Designing a minibinder against ribosomal protein bL25

A helical phenylalanine, surrounded by lysines and arginines, is the most distinctive residue of this site on the bacterial large ribosomal subunit protein bL25. All structures and binding outcomes here are computed predictions, not measurements.

Target sequence: MKQVEMTVQVREKTGKEVARKLRRQGLLPAIIYGRETENIPLAVEANELKKILFRHRGEQLIFNLNLKNNGSESRKMAIVKEIQAHPVTDEPLHVDFYEVSLEREIEVEVPVEIVGKAKGMERGGILEVITRELTISCLPMAIPNSIKIDVSSLDIGDSFHVEDLPAMEGIRVLDPPKTTILTIVSPEEEEEAPTEEALETEVIAKGKKKEESE

Starting 64-residue binder: MTFEEFMKELHEFLVEALDNGDDYEATMLEANERFYNFAKGSEDYEEYYAEFRKLMREFRLAYQ

Predicted structure:
Amino acid sequence: MKQVEMTVQVREKTGKEVARKLRRQGLLPAIIYGRETENIPLAVEANELKKILFRHRGEQLIFNLNLKNNGSESRKMAIVKEIQAHPVTDEPLHVDFYEVSLEREIEVEVPVEIVGKAKGMERGGILEVITRELTISCLPMAIPNSIKIDVSSLDIGDSFHVEDLPAMEGIRVLDPPKTTILTIVSPEEEEEAPTEEALETEVIAKGKKKEESE
Amino acid sequence: MTFEEFMKELHEFLVEALDNGDDYEATMLEANERFYNFAKGSEDYEEYYAEFRKLMREFRLAYQ
């Protein structure tokens, strides 16, 4: 877990026109909130944030934010909860910070990282990742960069579920234990048409919801 | 060298370029050359190229 420093400005004006003006000035609209903190609108330096995120790509960060408000300063520790980005250019448009305390557990989504090569893949199987992120509860300093899943023992037809995860100290996985994270499937899988007339009729009725109008 | 190890090394190179203020075009040319030399002849070339382009787009956004 790494900590980074960043100075941000508290803003009073909000709205679409204010946000557009901020972006033209090289600033990025943001908010910070927490369990006990009301939403505080912020403006952050867009290029500074982009450099920090690129430098720490693939890492979990705690931001030590210095909030400047008309000559006063305060400090809050936060994580990036969400970044809204332009769907074509990937430019950040808005950032949500969530305030954290080093002494309180938080809920955070952490990516899954596949390690090893499955036996089934050596036989032509395809690894299909069903759940790309897991929700965990832990102290901020214990947040892992990723949850590593060793797939070396899996063969075609096998799946890995949340309950199959090894114990991780200080970390509680909140996803349901039966949730499938990944599976190894056969590469030669043709869609099997329902061959029985009654089954086909029933399946067709269910999946053949006509474009409506009737 | 695996593709994952290649991408990690490329990312470290790009971070160093960003921190040092290295010439953008020269950095891009070097990155493209490294990718080609790693990926040429691979059956997975298209998959590798998609991930490489994603990293390079992120670098461009950060360099500005």
């Amino acid at each position: 877990m790494k900590q980074v420093e960043m100075t941000v400005q508290v803003r009073e004006k909000t709205g679409k026109e204010v946000a557009r003006k901020l972006r033209r000035q090289g600033l990025l609209p943001a908010i910070i909130y927490g369990r006990e903190t009301e939403n505080i609108p912020l403006a952050v330096e867009a290029n500074e944030l982009k450099k920090i995120l690129f430098r720490h790509r693939g890492e979990q960060l705690i931001f030590n934010l210095n909030l400047k408000n008309n000559g006063s300063e305060s400090r809050k520790m936060a994580i990036v909860k969400e970044i809204q980005a332009h769907p074509v250019t990937d430019e950040p448009l808005h950032v949500d910070f969530y305030e954290v305390s080093l002494e309180r557990e938080i809920e955070v989504e952490v990516p899954v990282e596949i390690v090893g090569k499955a036996k089934g893949m050596e036989r032509g199987g395809i690894l299909e990742v069903i759940t790309r992120e897991l929700t965990i509860s832990c102290l901020p300093m214990a947040i892992p960069n990723s949850i590593k899943i060793d797939v070396s023992s899996l063969d075609i037809g096998d799946s890995f579920h949340v309950e199959d995860l090894p114990a991780m100290e200080g970390i509680r996985v909140l996803d349901p234990p039966k949730t499938t994270i990944l599976t190894i499937v056969s590469p030669e899988e043709e869609e099997e048409a329902p061959t029985e007339e009654a089954l086909e009729t029933e399946v067709i009725a269910k999946g053949k919801k006509k474009e409506e109008s009737e | 060298m695996t593709f994952e190890e290649f991408m990690k090394e490329l990312h470290e190179f790009l971070v160093e370029a960003l921190d040092n203020g290295d010439d953008y075009e020269a950095t891009m040319l070097e990155a493209n050359e490294r990718f080609y030399n790693f990926a040429k002849g691979s059956e997975d070339y298209e998959e590798y190229y998609a991930e490489f382009r994603k990293l390079m787009r992120e670098f461009r956004l950060a360099y500005q």

The binder's first and third helices meet target F54, its basic neighbours K50, K51, R55 and R57, and an acidic loop bearing D90 and E91. Substitutions are always in the binder, and each variant is compared with the parent sequence, the best design so far.

1. Do L55->A, F59->L and L61->F push affinity up or down? Prediction: Far down. No reliable complex emerges. In the parent, binder L55 and F59 lie against target F54, while L61 rests on the acidic loop. Shrinking the first two may leave the target's ring poorly covered.

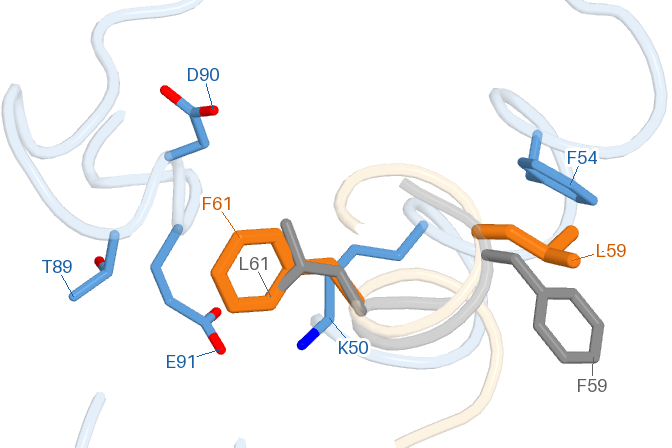
L61->F and F59->L on the parent's pose, with old side chains gray, new ones orange, and target K50, F54, T89, D90 and E91 blue. In every panel, a dashed line is a polar contact in that particular model; the text goes by what most predictions agree on, which may be fewer bonds.

2. How do H11->V, L18->R and F59->I change affinity? Prediction: They probably lower it. The binder sits differently, and none of the new residues holds a steady contact. Valine cannot reproduce the hydrogen bond from binder H11 to the target F54 backbone, and arginine may be repelled by target K51, which L18 touches.

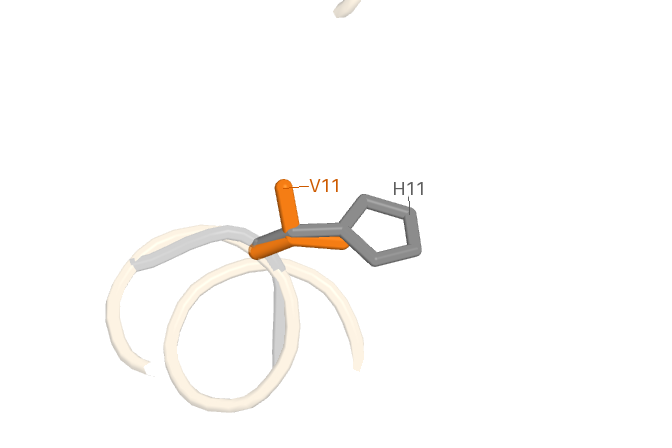
H11->V, with the parent laid onto the new pose and no target residue close enough to draw.

3. If the binder carried L55->F, E58->Q and F59->I, would binding get stronger? Prediction: No, it would weaken greatly. The binder's placement becomes uncertain. All three original residues touch target F54, and neutral glutamine cannot keep the salt bridge from binder E58 to target R57, so both fit and charge may suffer.

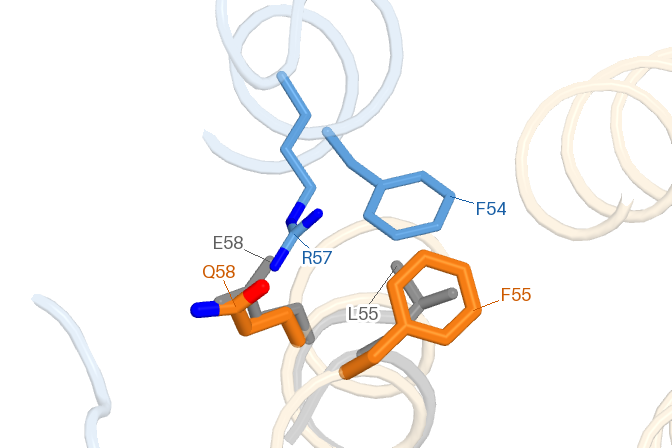
E58->Q and L55->F on the parent's pose, beside target F54 and R57.

4. Do D19->Q, L55->Q and R57->Y tend to improve or spoil binding? Prediction: They spoil it badly. There is no dependable arrangement to inspect, but the variant removes the charges pairing binder D19 with target R55 and binder R57 with target D90. It also makes a hydrophobic neighbour of target F54 polar.

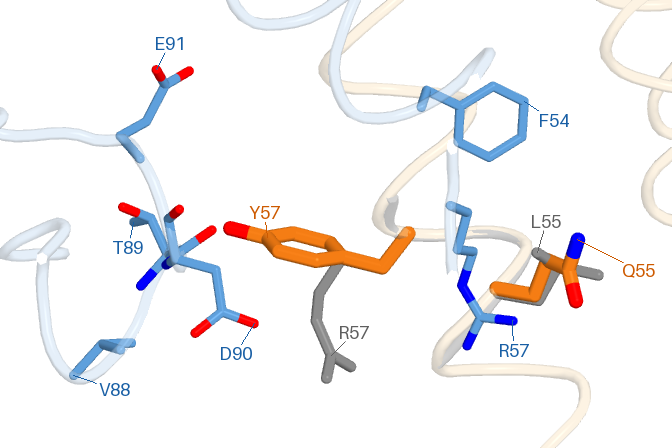
R57->Y and L55->Q on the parent's pose, with target F54, R57 and V88 through E91.

5. Do L14->V, R57->F and F59->M make the association less stable? Prediction: Yes, much less stable. The complex is no longer well defined. Binder L14 and F59 both contact target F54, so a looser fit there could compound the loss of the salt bridge to target D90.

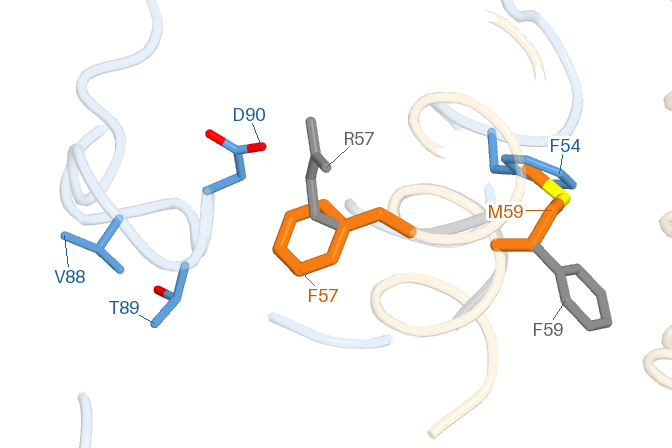
R57->F and F59->M on the parent's pose, near target F54, V88, T89 and D90.

6. Would you expect V15->L, D19->L and L61->F to move affinity up or down? Prediction: Down. The binder finds no convincing position. Its V15 fits against target F54 and R55, where leucine may be too large, and leucine at 19 cannot pair with the charge of target R55.

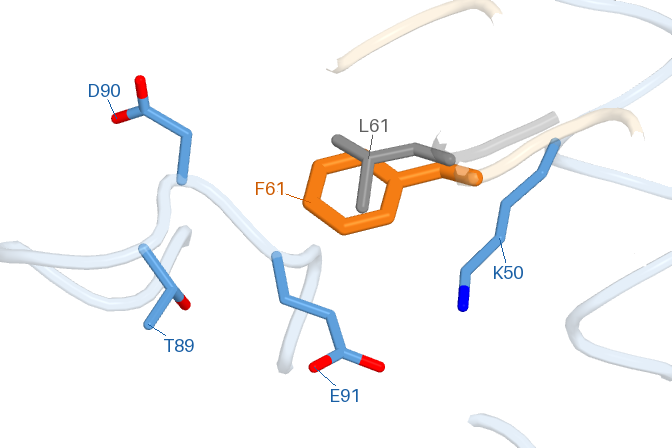
L61->F beside target K50, T89, D90 and E91.

7. What do L18->V, F59->L and A62->Y do to affinity? Prediction: They probably lower it sharply. No trustworthy complex forms. The small binder A62 sits against target K50 and F54, where tyrosine may not fit, and leucine at 59 removes an aromatic partner of that phenylalanine. The effect of L18->V cannot be separated out.

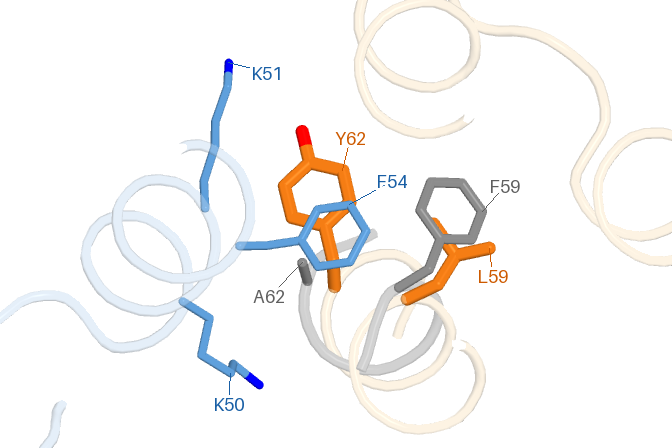
A62->Y and F59->L with target K50, K51 and F54.

8. With L14->R, L18->D and F59->M, would binding get stronger? Prediction: No, it would weaken instead. The binder shifts, and these positions lose their hold on target F54 and K51. Charged groups are plausibly poor replacements for leucines that lie against a ring and a lysine's hydrocarbon stem.

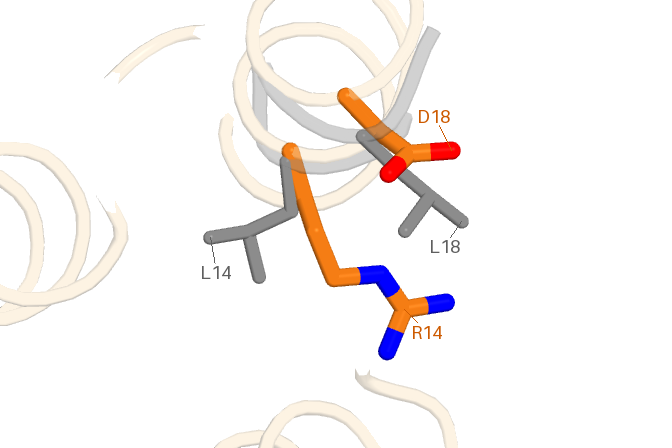
L18->D and L14->R, with the parent laid onto the new pose and no target residue within drawing range.

9. Are L18->Y, R57->H and E58->I likely to improve or spoil binding? Prediction: They spoil it severely. The binding geometry becomes unclear. Binder R57 and E58 form salt bridges with target D90 and R57 respectively, and losing both is a likely cost. Tyrosine may also crowd target K51.

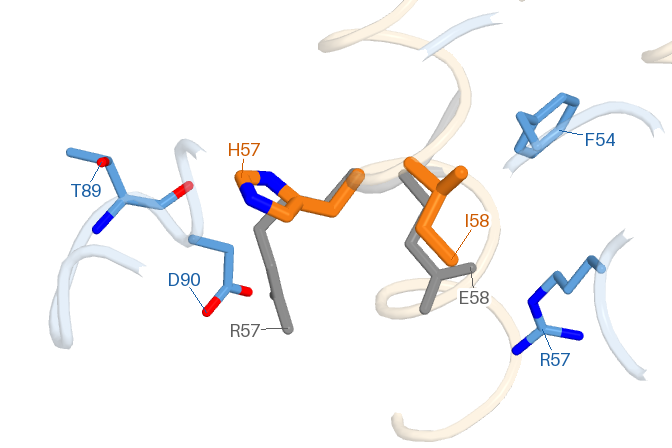
E58->I and R57->H on the parent's pose, with target F54, R57, T89 and D90.

10. Do H11->R, D19->S and R57->K destabilize the association? Prediction: Yes, greatly. The binder cannot be placed reliably. Lysine conserves charge, but serine gives up the pairing with target R55, and arginine at 11 would bring positive charge where histidine touches target F54 and R57. Repulsion may contribute.

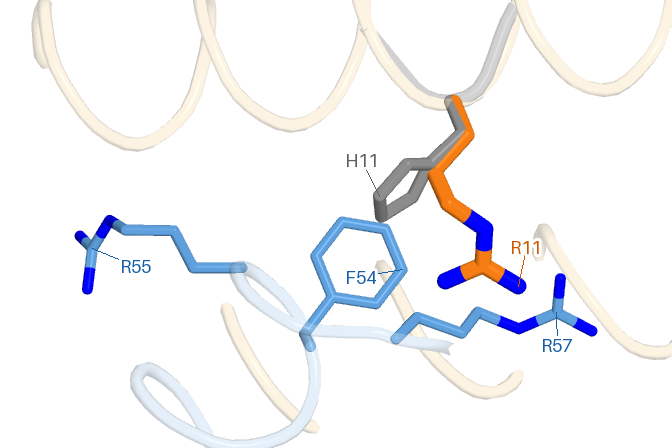
H11->R on the parent's pose, near target F54, R55 and R57.

11. In your view, do H11->E, L55->K and F59->V send affinity up or down? Prediction: Steeply down. No clear binding mode remains. Glutamate might seem suited to this basic patch, but all three replaced residues contact target F54, suggesting that a complementary charge cannot make up for disturbed packing.

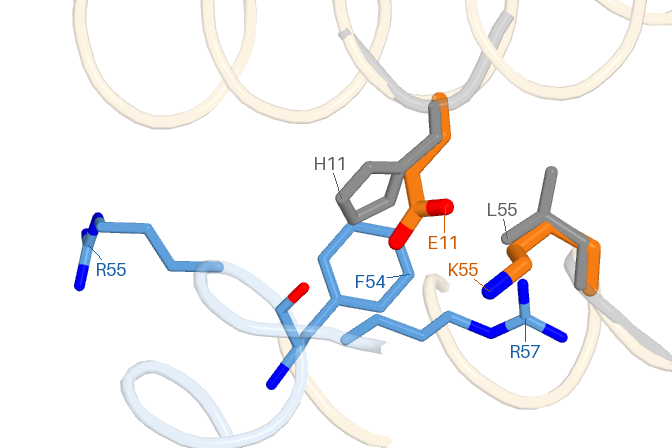
H11->E and L55->K on the parent's pose, with target F54, R55 and R57.

12. How do H11->Y, V15->Y and L55->W affect affinity? Prediction: They probably lower it a great deal. The model yields no credible arrangement. Each substitution enlarges a side chain already touching target F54, so overfilling the space around that ring is a reasonable explanation.

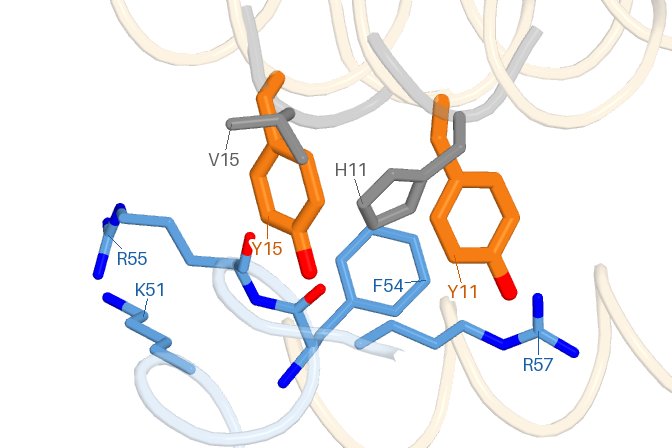
H11->Y and V15->Y on the parent's pose, beside target K51, F54, R55 and R57.

13. If the binder carried E4->K, M28->K and E43->P, would it bind more strongly? Prediction: Yes, it would. None of the original residues has a steady target contact, but K4, in the first helix, now hydrogen-bonds to the backbone of target I114. Binder K28 in the second helix and P43 in a loop stay unengaged. The new bond may help, though its effect is not isolated. All three enter the parent sequence.

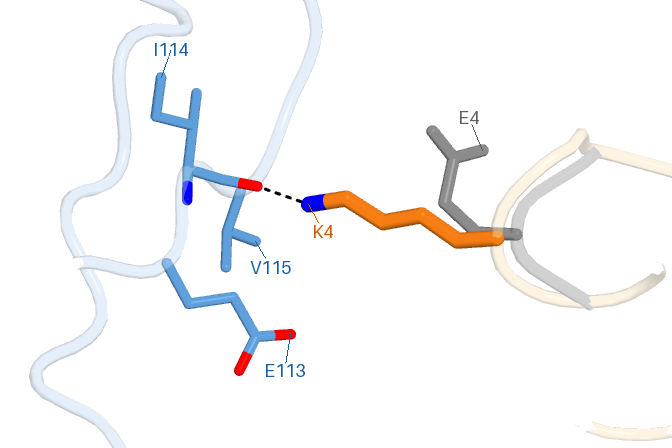
E4->K with target E113, I114 and V115.

14. Do L18->V, K54->M and A62->P tend to improve or spoil binding? Prediction: They tend to improve it. Binder V18 keeps the contact with target K51 and adds F54, while position 62 moves from target F54 to K50 and K51. Binder M54, like the lysine before it, only grazes target R57. Target E91 loses its contact with binder L61 but gains a hydrogen bond from Q64. Compact side chains may fit better here, and the loss in variant 7 probably owes more to its other substitutions than to L18->V. All three are carried forward.

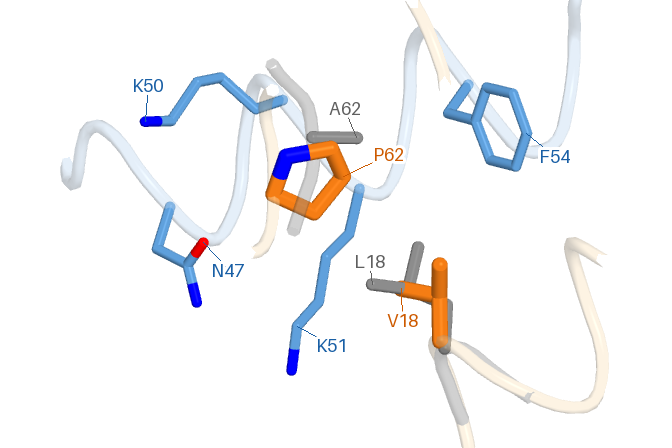
A62->P and L18->V, with the parent laid onto the new pose near target N47, K50, K51 and F54.

15. Do L14->F, R57->L and Q64->E make the association less stable? Prediction: Yes, far less stable. The binder has no assured position. Leucine forfeits the salt bridge to target D90, and glutamate may repel target E91, the partner of binder Q64. Phenylalanine at 14 could crowd target F54.

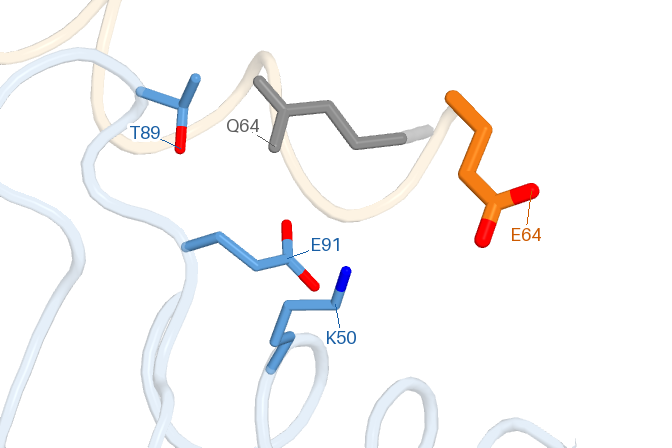
Q64->E on the parent's pose, beside target K50, T89 and E91.

16. Do Y45->R, E47->I and L61->I push affinity up or down? Prediction: Neither direction, it seems. Binder positions 45 and 47 lack steady contacts before and after. I61 still touches target D90 and trades a backbone hydrogen bond to K50 for packing. Binder P62 reaches target F54, and Q64 adds hydrogen bonds to target K50 and T89. These extra contacts bring no clear gain, and the parent sequence stays.

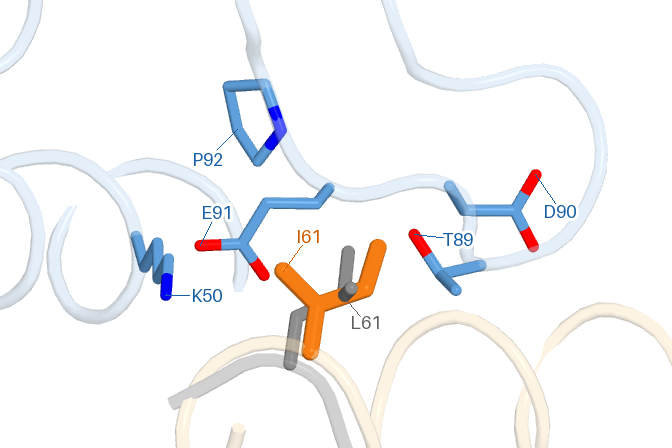
L61->I with target K50 and T89 through P92.

17. How do E9->Q, D22->A and E46->N change affinity? Prediction: They probably raise it. These positions, in the first helix, a loop and the third helix, make no steady target contact in either design, so contacts do not explain the gain. Reduced negative charge might act at a distance. All three join the parent sequence.

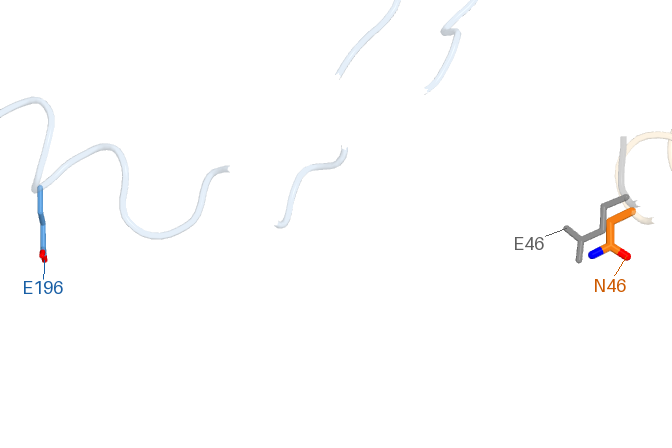
E46->N with target E196.

18. With R57->E, E58->K and L61->F, would binding get stronger? Prediction: No, it would weaken drastically. No well-defined complex results. The reversals would set binder E57 against target D90 and binder K58 against target R57, probably turning salt bridges into repulsions. Phenylalanine also adds bulk where binder L61 meets target K50 and D90.

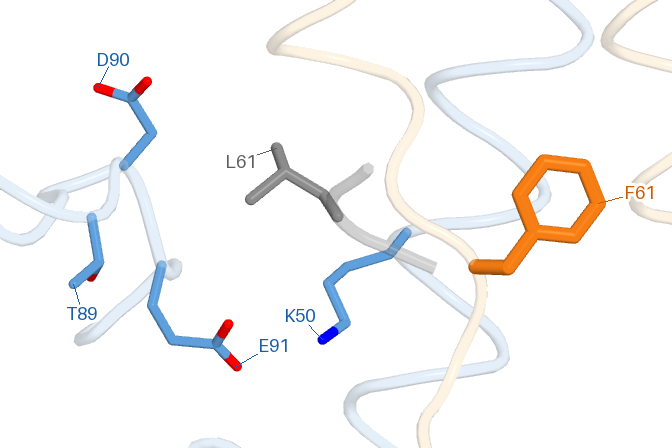
L61->F on the parent's pose, near target K50, T89, D90 and E91.

The best design is variant 17, predicted to bind far better than the start. It carries E4->K, E9->Q, L18->V, D22->A, M28->K, E43->P, E46->N, K54->M and A62->P.

Final sequence: MTFKEFMKQLHEFLVEAVDNGADYEATKLEANERFYNFAKGSPDYNEYYAEFRMLMREFRLPYQ

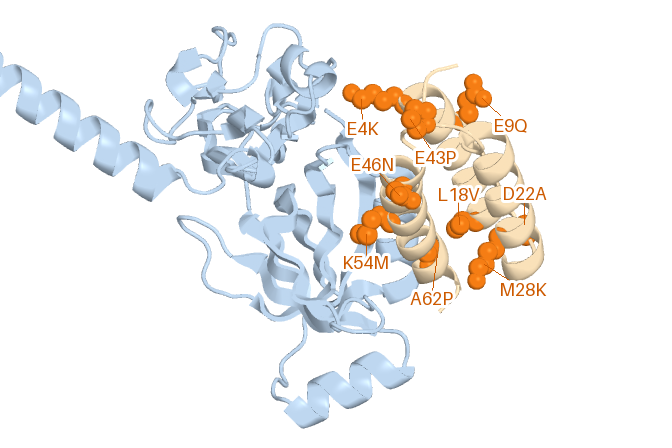
The final complex, with the target pale blue, the binder pale orange and side chains that differ from the start as orange spheres.

The predictions favor a snug, largely hydrophobic pocket around target F54: aliphatic side chains at binder L14, V15, V18 and L55, an aromatic ring at F59, and H11 hydrogen-bonding to the target backbone. Around it they favor complementary charges, with binder D19 and E58 facing target R55 and R57, and binder R57 and K4 forming salt bridges with target D90 and E113 in the final model. Near the binder's end, a compact P62 suits target K50 and K51, leucine or isoleucine serves at 61, and R60 and Q64 hydrogen-bond to the target T89 backbone and E91 respectively.

The predictions disfavor enlarging or charging the pocket, replacing binder F59 or L55, breaking the salt bridges, and placing aromatics at 61 or 62, while fewer acidic residues away from the interface may help. Because the substitutions come in groups, each of these single-position preferences remains an inference.